The target is a STAS/SEC14 domain-containing protein from Moritella.

Target sequence: MITIINLSEANLFINLSKTITHSDYENVLEPVINDILKQHSQINVCVIFADDFSGLEFHALIDDAMMGIKYWQYWHKIALVSEPKWLHSIATAIEAINPITVETFSTILQAELWFNEEEYF

Starting nanobody, numbered sequentially along the chain: QVQLQESGGGLVQAGGSLRLTCALSERISSVSILGWFRQPPGKEREFVASLSVRDGDTHYTDSVKGRFTISRDNAENTLYLQMNSLKTEDTAVYYCAAIRDGGVLAMFGGVYWGQGTQVTVSS

In silico complex, binder last:
Amino acid sequence: MITIINLSEANLFINLSKTITHSDYENVLEPVINDILKQHSQINVCVIFADDFSGLEFHALIDDAMMGIKYWQYWHKIALVSEPKWLHSIATAIEAINPITVETFSTILQAELWFNEEEYF
Amino acid sequence: QVQLQESGGGLVQAGGSLRLTCALSERISSVSILGWFRQPPGKEREFVASLSVRDGDTHYTDSVKGRFTISRDNAENTLYLQMNSLKTEDTAVYYCAAIRDGGVLAMFGGVYWGQGTQVTVSS
Repeated sequence: MITIINLSEANLFINLSKTITHSDYENVLEPVINDILKQHSQINVCVIFADDFSGLEFHALIDDAMMGIKYWQYWHKIALVSEPKWLHSIATAIEAINPITVETFSTILQAELWFNEEEYF
Repeated sequence: QVQLQESGGGLVQAGGSLRLTCALSERISSVSILGWFRQPPGKEREFVASLSVRDGDTHYTDSVKGRFTISRDNAENTLYLQMNSLKTEDTAVYYCAAIRDGGVLAMFGGVYWGQGTQVTVSS
């Protein structure tokens, strides 16, 4: 299940719980992304992992990959909060292959502060 | 960084067979999911088949079940797609894909794509 926790300007906060489904992408995530893109050219996404998060069902796996094809140019800062242990090395690998900045945090507040930091130079 | 190179595409008559090959620049064990996608003329890229590296589970889009087989060779760092009983609607550019994160972060750039190989099925 994907739940929208908060949205402020282009800062999107989503919670992942249980198994992620095709409906989560089609009916929850993609509509909100499209609404943000009406007013913004970049999106910051904070992904919060609930304790009961168990992964993606098969069709959601494909939806996630297709979202990458469709929206790759709009991602800016990606914050991971309470990510499963098995995701740590994968988050590092994504940074190495993508201009997108990915960071991990212990709290949502830390992620929010990071989203609002001014870029130097 | 995982680099992917497809080969084995070409022109084939309907009812014929082709075997697509995808060479990976890293060991297959370094990724979670391997897959094949295709882009038919004038259409969006669509899923064809996937293979879970850890448990070997395979998944297919309905239109290719029983005709296509995804497989791998760990020693050669190679993914295959055996395409049998080809139909004209199978005409597309075929892309190899690798997903390192089990799909959860693929939307943020966790999918590695090949350049594609053309498959054309004539009637």

All structures and changes in binding described here were predicted by computer, and none was measured.

The first variant was V104I+L105E, in the binder's CDR3, where V104 had rested against target F49, L56 and L87, and L105 against target L80 and I94. Predicted binding was stronger, and this became the parent sequence. I104 met target L16, F49 and L56, while E105 lay along target A93 and I94. The whole nanobody also shifted, rearranging its contacts with the target helix from F58 to I69. The larger isoleucine may have filled its hydrophobic site better, but neither substitution can be credited alone.

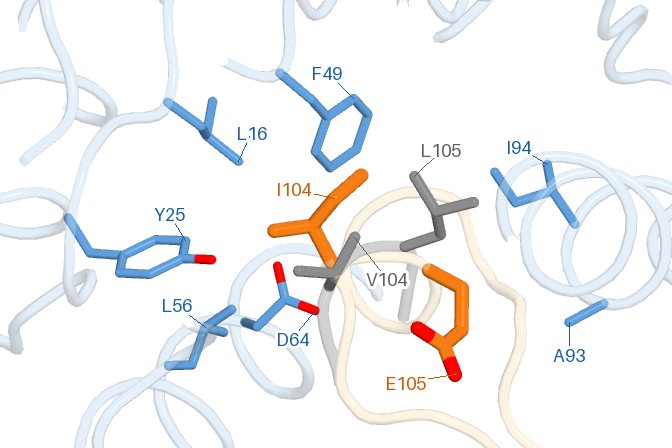
V104I+L105E, with old side chains in gray, new ones in orange and target residues, including L16, F49, L56, A93 and I94, in blue. The close-ups each come from a single predicted structure, whose polar contacts are dashed; some don't hold up in repeat predictions, and the text doesn't count them.

G109F replaced a CDR3 glycine that only grazed target I97. The calculation strongly disfavored it. The nanobody could no longer be placed reliably on the target, perhaps because the loop had no room for a side chain here or needed a backbone shape that only glycine adopts easily.

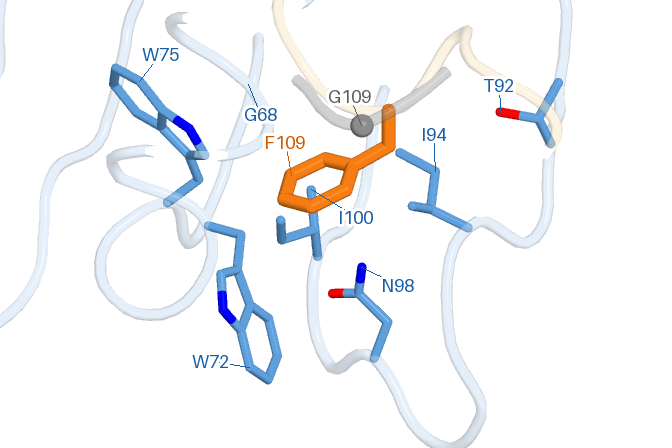
G109F among target residues including W72, W75, I94 and I100.

E105K reversed the charge of the binder residue lying against target A93 and I94. This variant scored far below the parent sequence. Lysine kept both contacts and added target I90, but binder D101 lost its hydrogen bond to target S89, and binder I104 and F108 parted from target L56 and I94, respectively. Accommodating the lysine may have pulled its neighbors out of position.

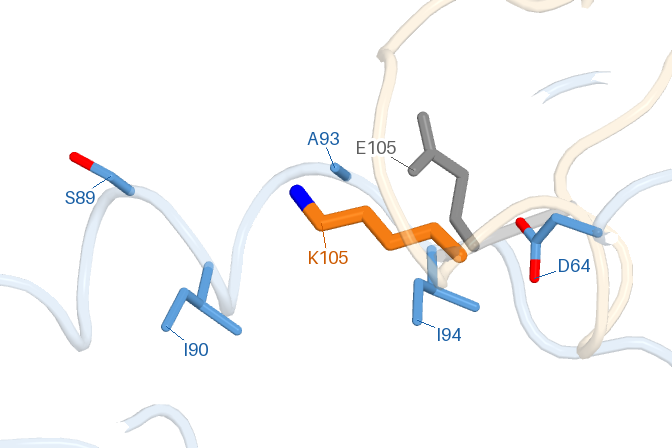
E105K with target D64, S89, I90, A93 and I94.

G103N added a side chain to a CDR3 position that had only brushed target F49, L56 and I90. The substitution was predicted to stabilize the complex and joined V104I+L105E in the parent sequence. Asparagine settled against target F53, W86 and I90, although binder E105 lost touch with target A93. Its compact, flat amide probably occupied space beside the aromatic rings that glycine had left empty.

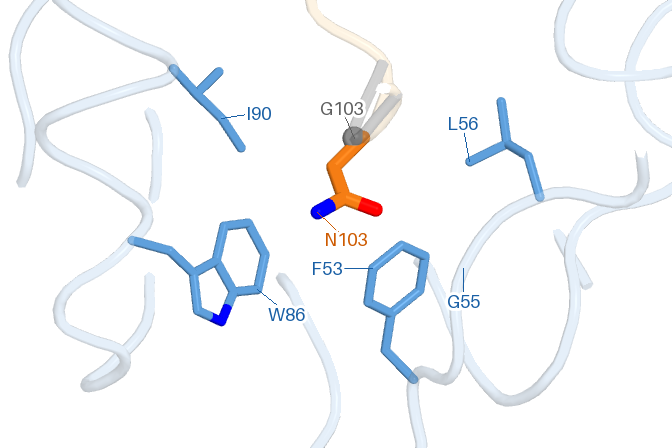
G103N with target F53, G55, L56, W86 and I90.

N103M+A106I+G109D changed that asparagine, the glycine near target I97, and binder A106, which sat against target D64 and A65 and hydrogen-bonded to D64 through its backbone. The combination was predicted to be severely damaging. No dependable binding geometry emerged. A branched residue at 106 could have crowded the target helix, but the loss of G109 might have been enough by itself.

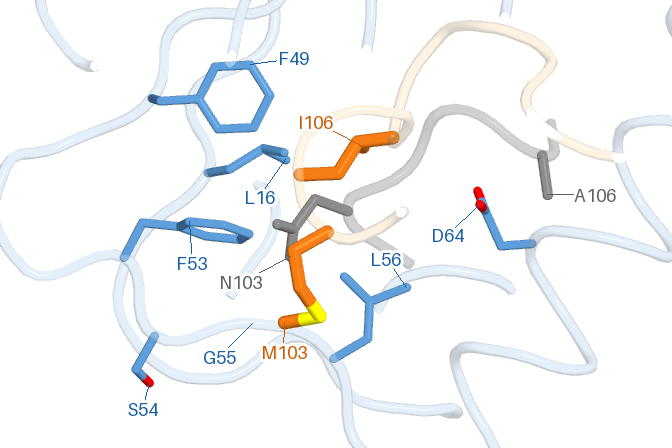
N103M+A106I laid onto the parent sequence's pose, near target F49, F53, L56 and D64.

F108M altered the CDR3 residue nestled among target V45, V47, W75, I78 and I94. Predicted binding was much weaker. With no trustworthy placement of the nanobody, there were no new contacts to read. Methionine is also hydrophobic, so the result suggests that this pocket needs the breadth and rigidity of an aromatic ring.

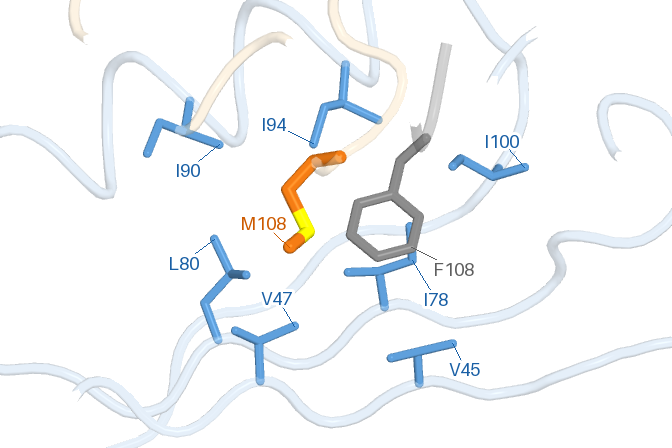
F108M with target residues including V45, V47, I78 and I94.

In D101K+A106M, the binder's aspartate had been hydrogen-bonded to target S89, and its alanine had lain against target D64 and A65. The pair was predicted to destabilize the complex greatly, and the binding orientation became uncertain. Lysine cannot accept a hydrogen bond as aspartate does, and methionine may have been too long for the close approach at 106. Either could have been responsible.

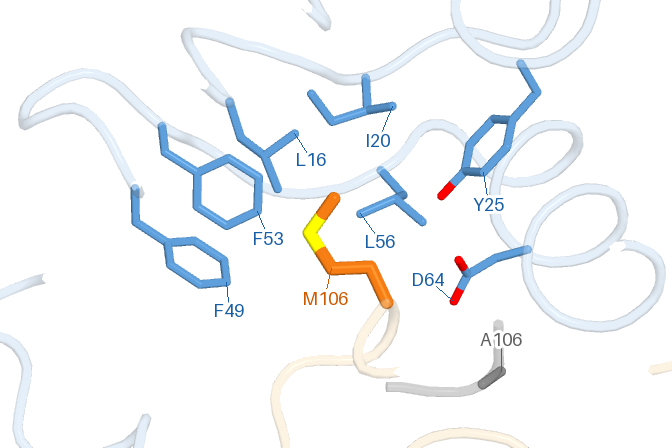
A106M superimposed on the parent sequence's pose, near target L16, Y25, F49 and D64.

H59N changed a CDR2 histidine that leaned on target F58. It was predicted to be tolerated, scoring about level with the parent sequence, and was not carried forward. The asparagine kept the F58 contact, reached target I62 and hydrogen-bonded to the target's own H59, while binder D57 also met F58. These additions may only have offset the loss of the histidine ring.

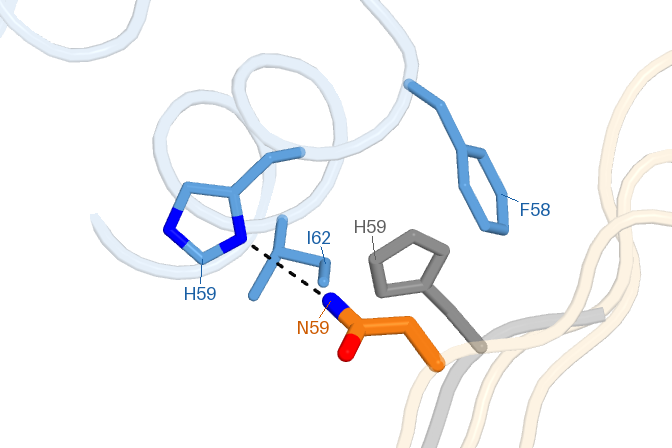
Binder H59N with target F58, H59 and I62.

G102N+I104L+E105D involved a binder glycine in faint contact with target L56 and L61, the isoleucine on target L16 and F49, and the glutamate on target I94. The variant scored far below the parent sequence. N102 contacted L56 and L61 and hydrogen-bonded to the L56 backbone, but L104 exchanged F49 for L56, and D105, still on I94, sat close to target D64. Binder D101 and N103 also lost target S89 and F53, respectively. Repulsion between D105 and D64 and a poorer fit at 104 were both plausible costs.

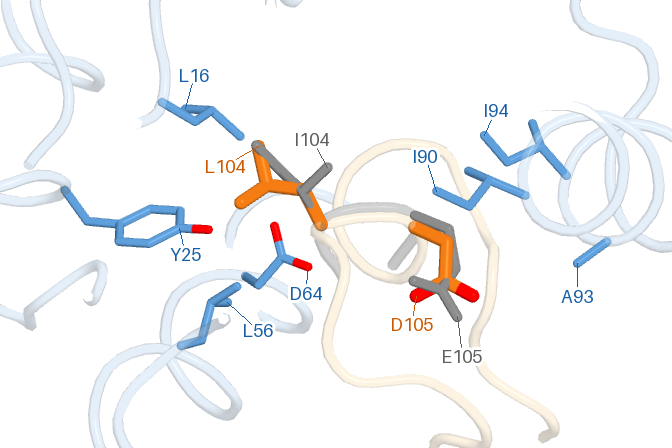
I104L+E105D with target residues including L16, L56, D64 and I94.

G109T put a small polar side chain on the binder glycine at the edge of target I97. It was predicted to be highly damaging and gave no credible docked structure. Since threonine and phenylalanine fared alike despite their different size and chemistry, the loop probably depended on glycine itself.

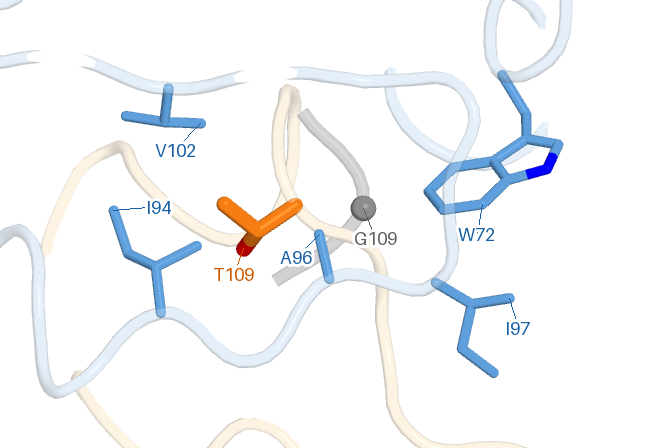
G109T with target W72, I94, A96, I97 and V102.

D101L+G102N+M107F replaced the binder's hydrogen-bond partner for target S89, the glycine near target L56 and L61, and a methionine lodged among target L29, D64, M67 and W75. The backbone of that methionine hydrogen-bonded to D64 and W75. Predicted binding was far weaker. F107 kept those bonds and reached target Y25 and I33, L101 lay against target S89 and I90, and N102 touched L61. However, leucine could not hydrogen-bond to S89, and binder N103 and F37 lost target W86 and I69, respectively. The added bulk may have disturbed how the nanobody was seated.

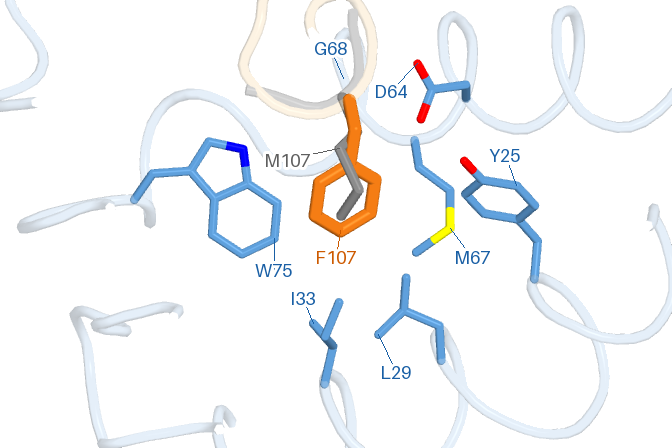
M107F with target residues including Y25, L29, I33, M67 and W75.

D101N+I104P changed the binder aspartate bonded to target S89 and the isoleucine touching target L16 and F49. The calculation heavily disfavored the pair. Proline kept both contacts and added target F53 and L56, and the backbone of binder E105 gained a hydrogen bond to target D64. Yet N101 merely skimmed target S89 and I90, and binder N103 came away from target F53 and W86. Proline may have reshaped the loop at the expense of positions 101 and 103, though its effect cannot be separated from the lost charge.

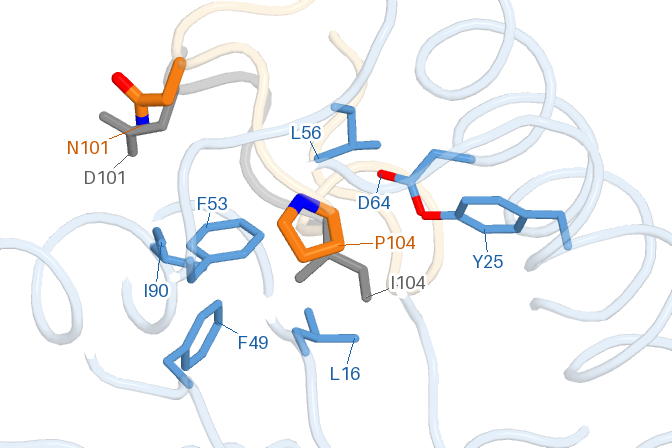
D101N+I104P with target residues including L16, F49, F53, L56 and I90.

S50Q+N103M+M107S combined a substitution in CDR2, where serine touched target F58, with two in CDR3. There N103 met target F53, W86 and I90, and M107 met target L29, D64, M67 and W75. The complex was predicted to be sharply destabilized, and its arrangement was left unresolved. Serine at 107 would leave a largely hydrophobic pocket unfilled, a likely cause that was not tested alone.

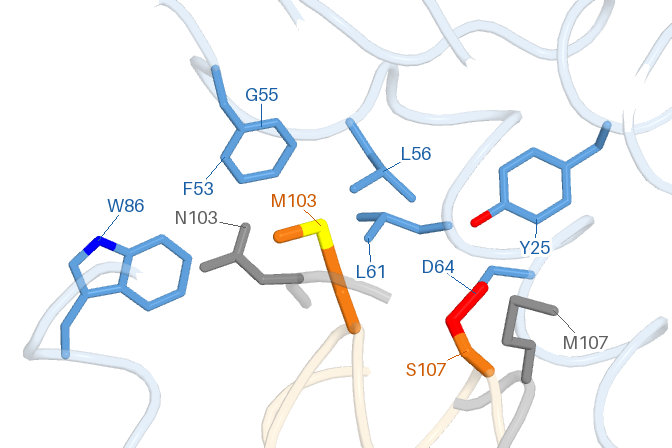
N103M+M107S with target residues including Y25, F53, D64 and W86.

S50T+G102Q+I104S altered the binder serine beside target F58, the glycine just reaching target L56 and L61, and the isoleucine on target L16 and F49. It fell far below the parent sequence in the calculation, with no well-defined binding mode. Putting a small polar residue against the hydrophobic target strands at 104 was a probable cost, although the other substitutions may have contributed.

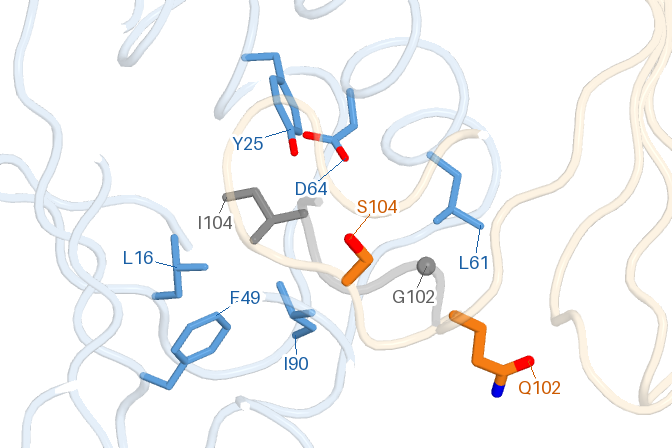
G102Q+I104S laid onto the parent sequence's pose, near target L16, F49, L61 and I90.

S50F+S52I+D57S lay entirely in CDR2, where S50 touched target F58 and neither S52 nor D57 had a consistent partner. The variant was predicted to be advantageous, and all three substitutions entered the parent sequence. F50 rested on target L61 and I62, I52 lightly touched L61, and S57 made no lasting contact. Covering the hydrophobic helix surface with an aromatic ring seemed the likeliest explanation, but no variant isolated it.

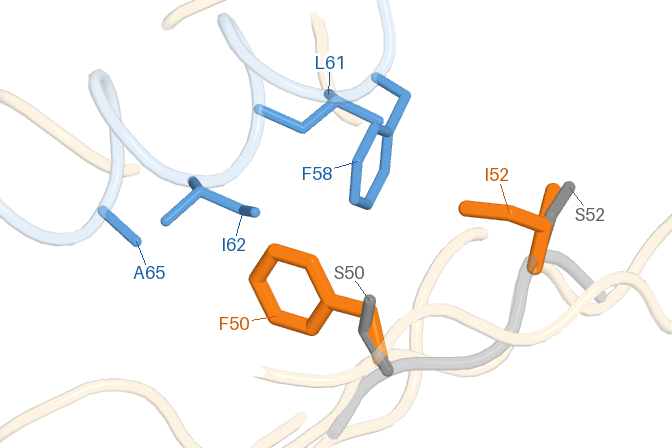
S50F+S52I with target F58, L61, I62 and A65.

G102W+G109D+G110Y replaced three CDR3 glycines that made only marginal contact: G102 with target L56 and L61, G109 with target I97, and G110 with target A93, I94 and I97. Predicted binding was much weaker, and the nanobody had no convincing position. This agreed with the earlier substitutions at 109, so it revealed little about 102 or 110 individually.

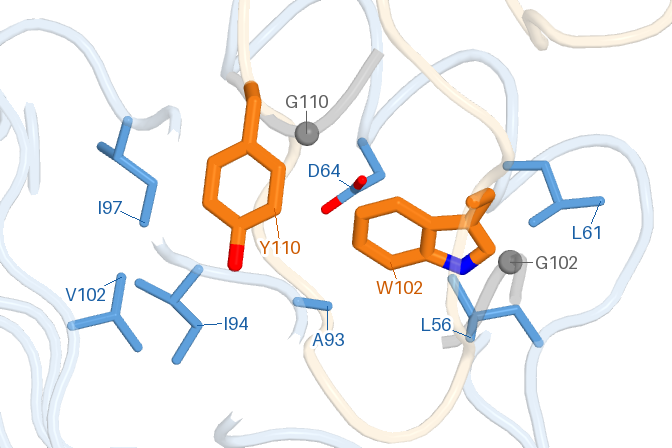
G102W+G110Y with target residues including L56, L61, A93, I94 and I97.

G102E+F108L+Y112H changed the binder glycine near target L56 and L61, the phenylalanine in the target pocket around V47 and W75, and a tyrosine resting on target I97. The calculation strongly disfavored it and yielded no reliable interface. Losing the ring at 108 could have sufficed, as it did with F108M, leaving the effects of the other two substitutions unknown.

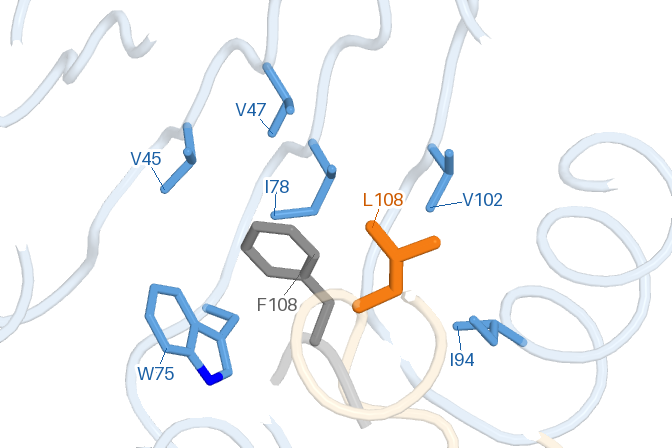
F108L with target V45, V47, W75, I78, I94 and V102.

The best design overall carried S50F+S52I+D57S+G103N+V104I+L105E. It scored far above the starting nanobody, and its interface was predicted with confidence.

Final sequence: QVQLQESGGGLVQAGGSLRLTCALSERISSVSILGWFRQPPGKEREFVAFLIVRDGSTHYTDSVKGRFTISRDNAENTLYLQMNSLKTEDTAVYYCAAIRDGNIEAMFGGVYWGQGTQVTVSS

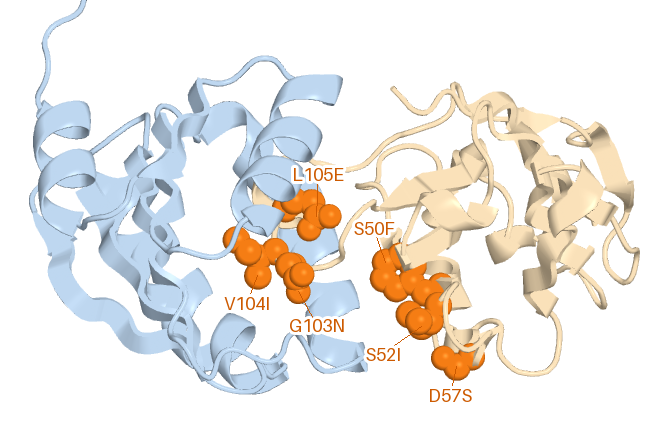
The whole final complex, with the target in pale blue, the binder in pale orange and side chains that differ from the start as orange spheres.

Against this target, the predictions favored a CDR3 that filled the hydrophobic space between the helices and strands. They called for an aromatic ring at binder 108 against target V45, V47, W75, I78 and I94, and a compact asparagine at 103 beside target F53 and I90. With evidence only from combined substitutions, they also favored isoleucine at 104 against target L16 and F49, a small alanine at 106, and methionine at 107 against target L29, M67 and W75. The backbone at 106 and 107 hydrogen-bonded to target D64, while binder D101 bonded to target S89 and E105 lay along target I94.

A second patch covered the target helix from F58 to I69, using binder I33, F37, R45, F47, F50, H59 and W113. Here the calculation preferred a more hydrophobic CDR2 and accepted either histidine or asparagine at binder 59.

The clearest things to avoid were a side chain at binder 109, methionine in place of the ring at 108, and lysine at 105, each predicted to be very damaging alone. Replacing binder D101, G102 or M107, enlarging A106, and placing an aspartate at 105 near target D64 were disfavored only in combinations. Extra contacts were a poor guide, since several variants gained them while loosening the rest of CDR3, and their predicted binding was much weaker.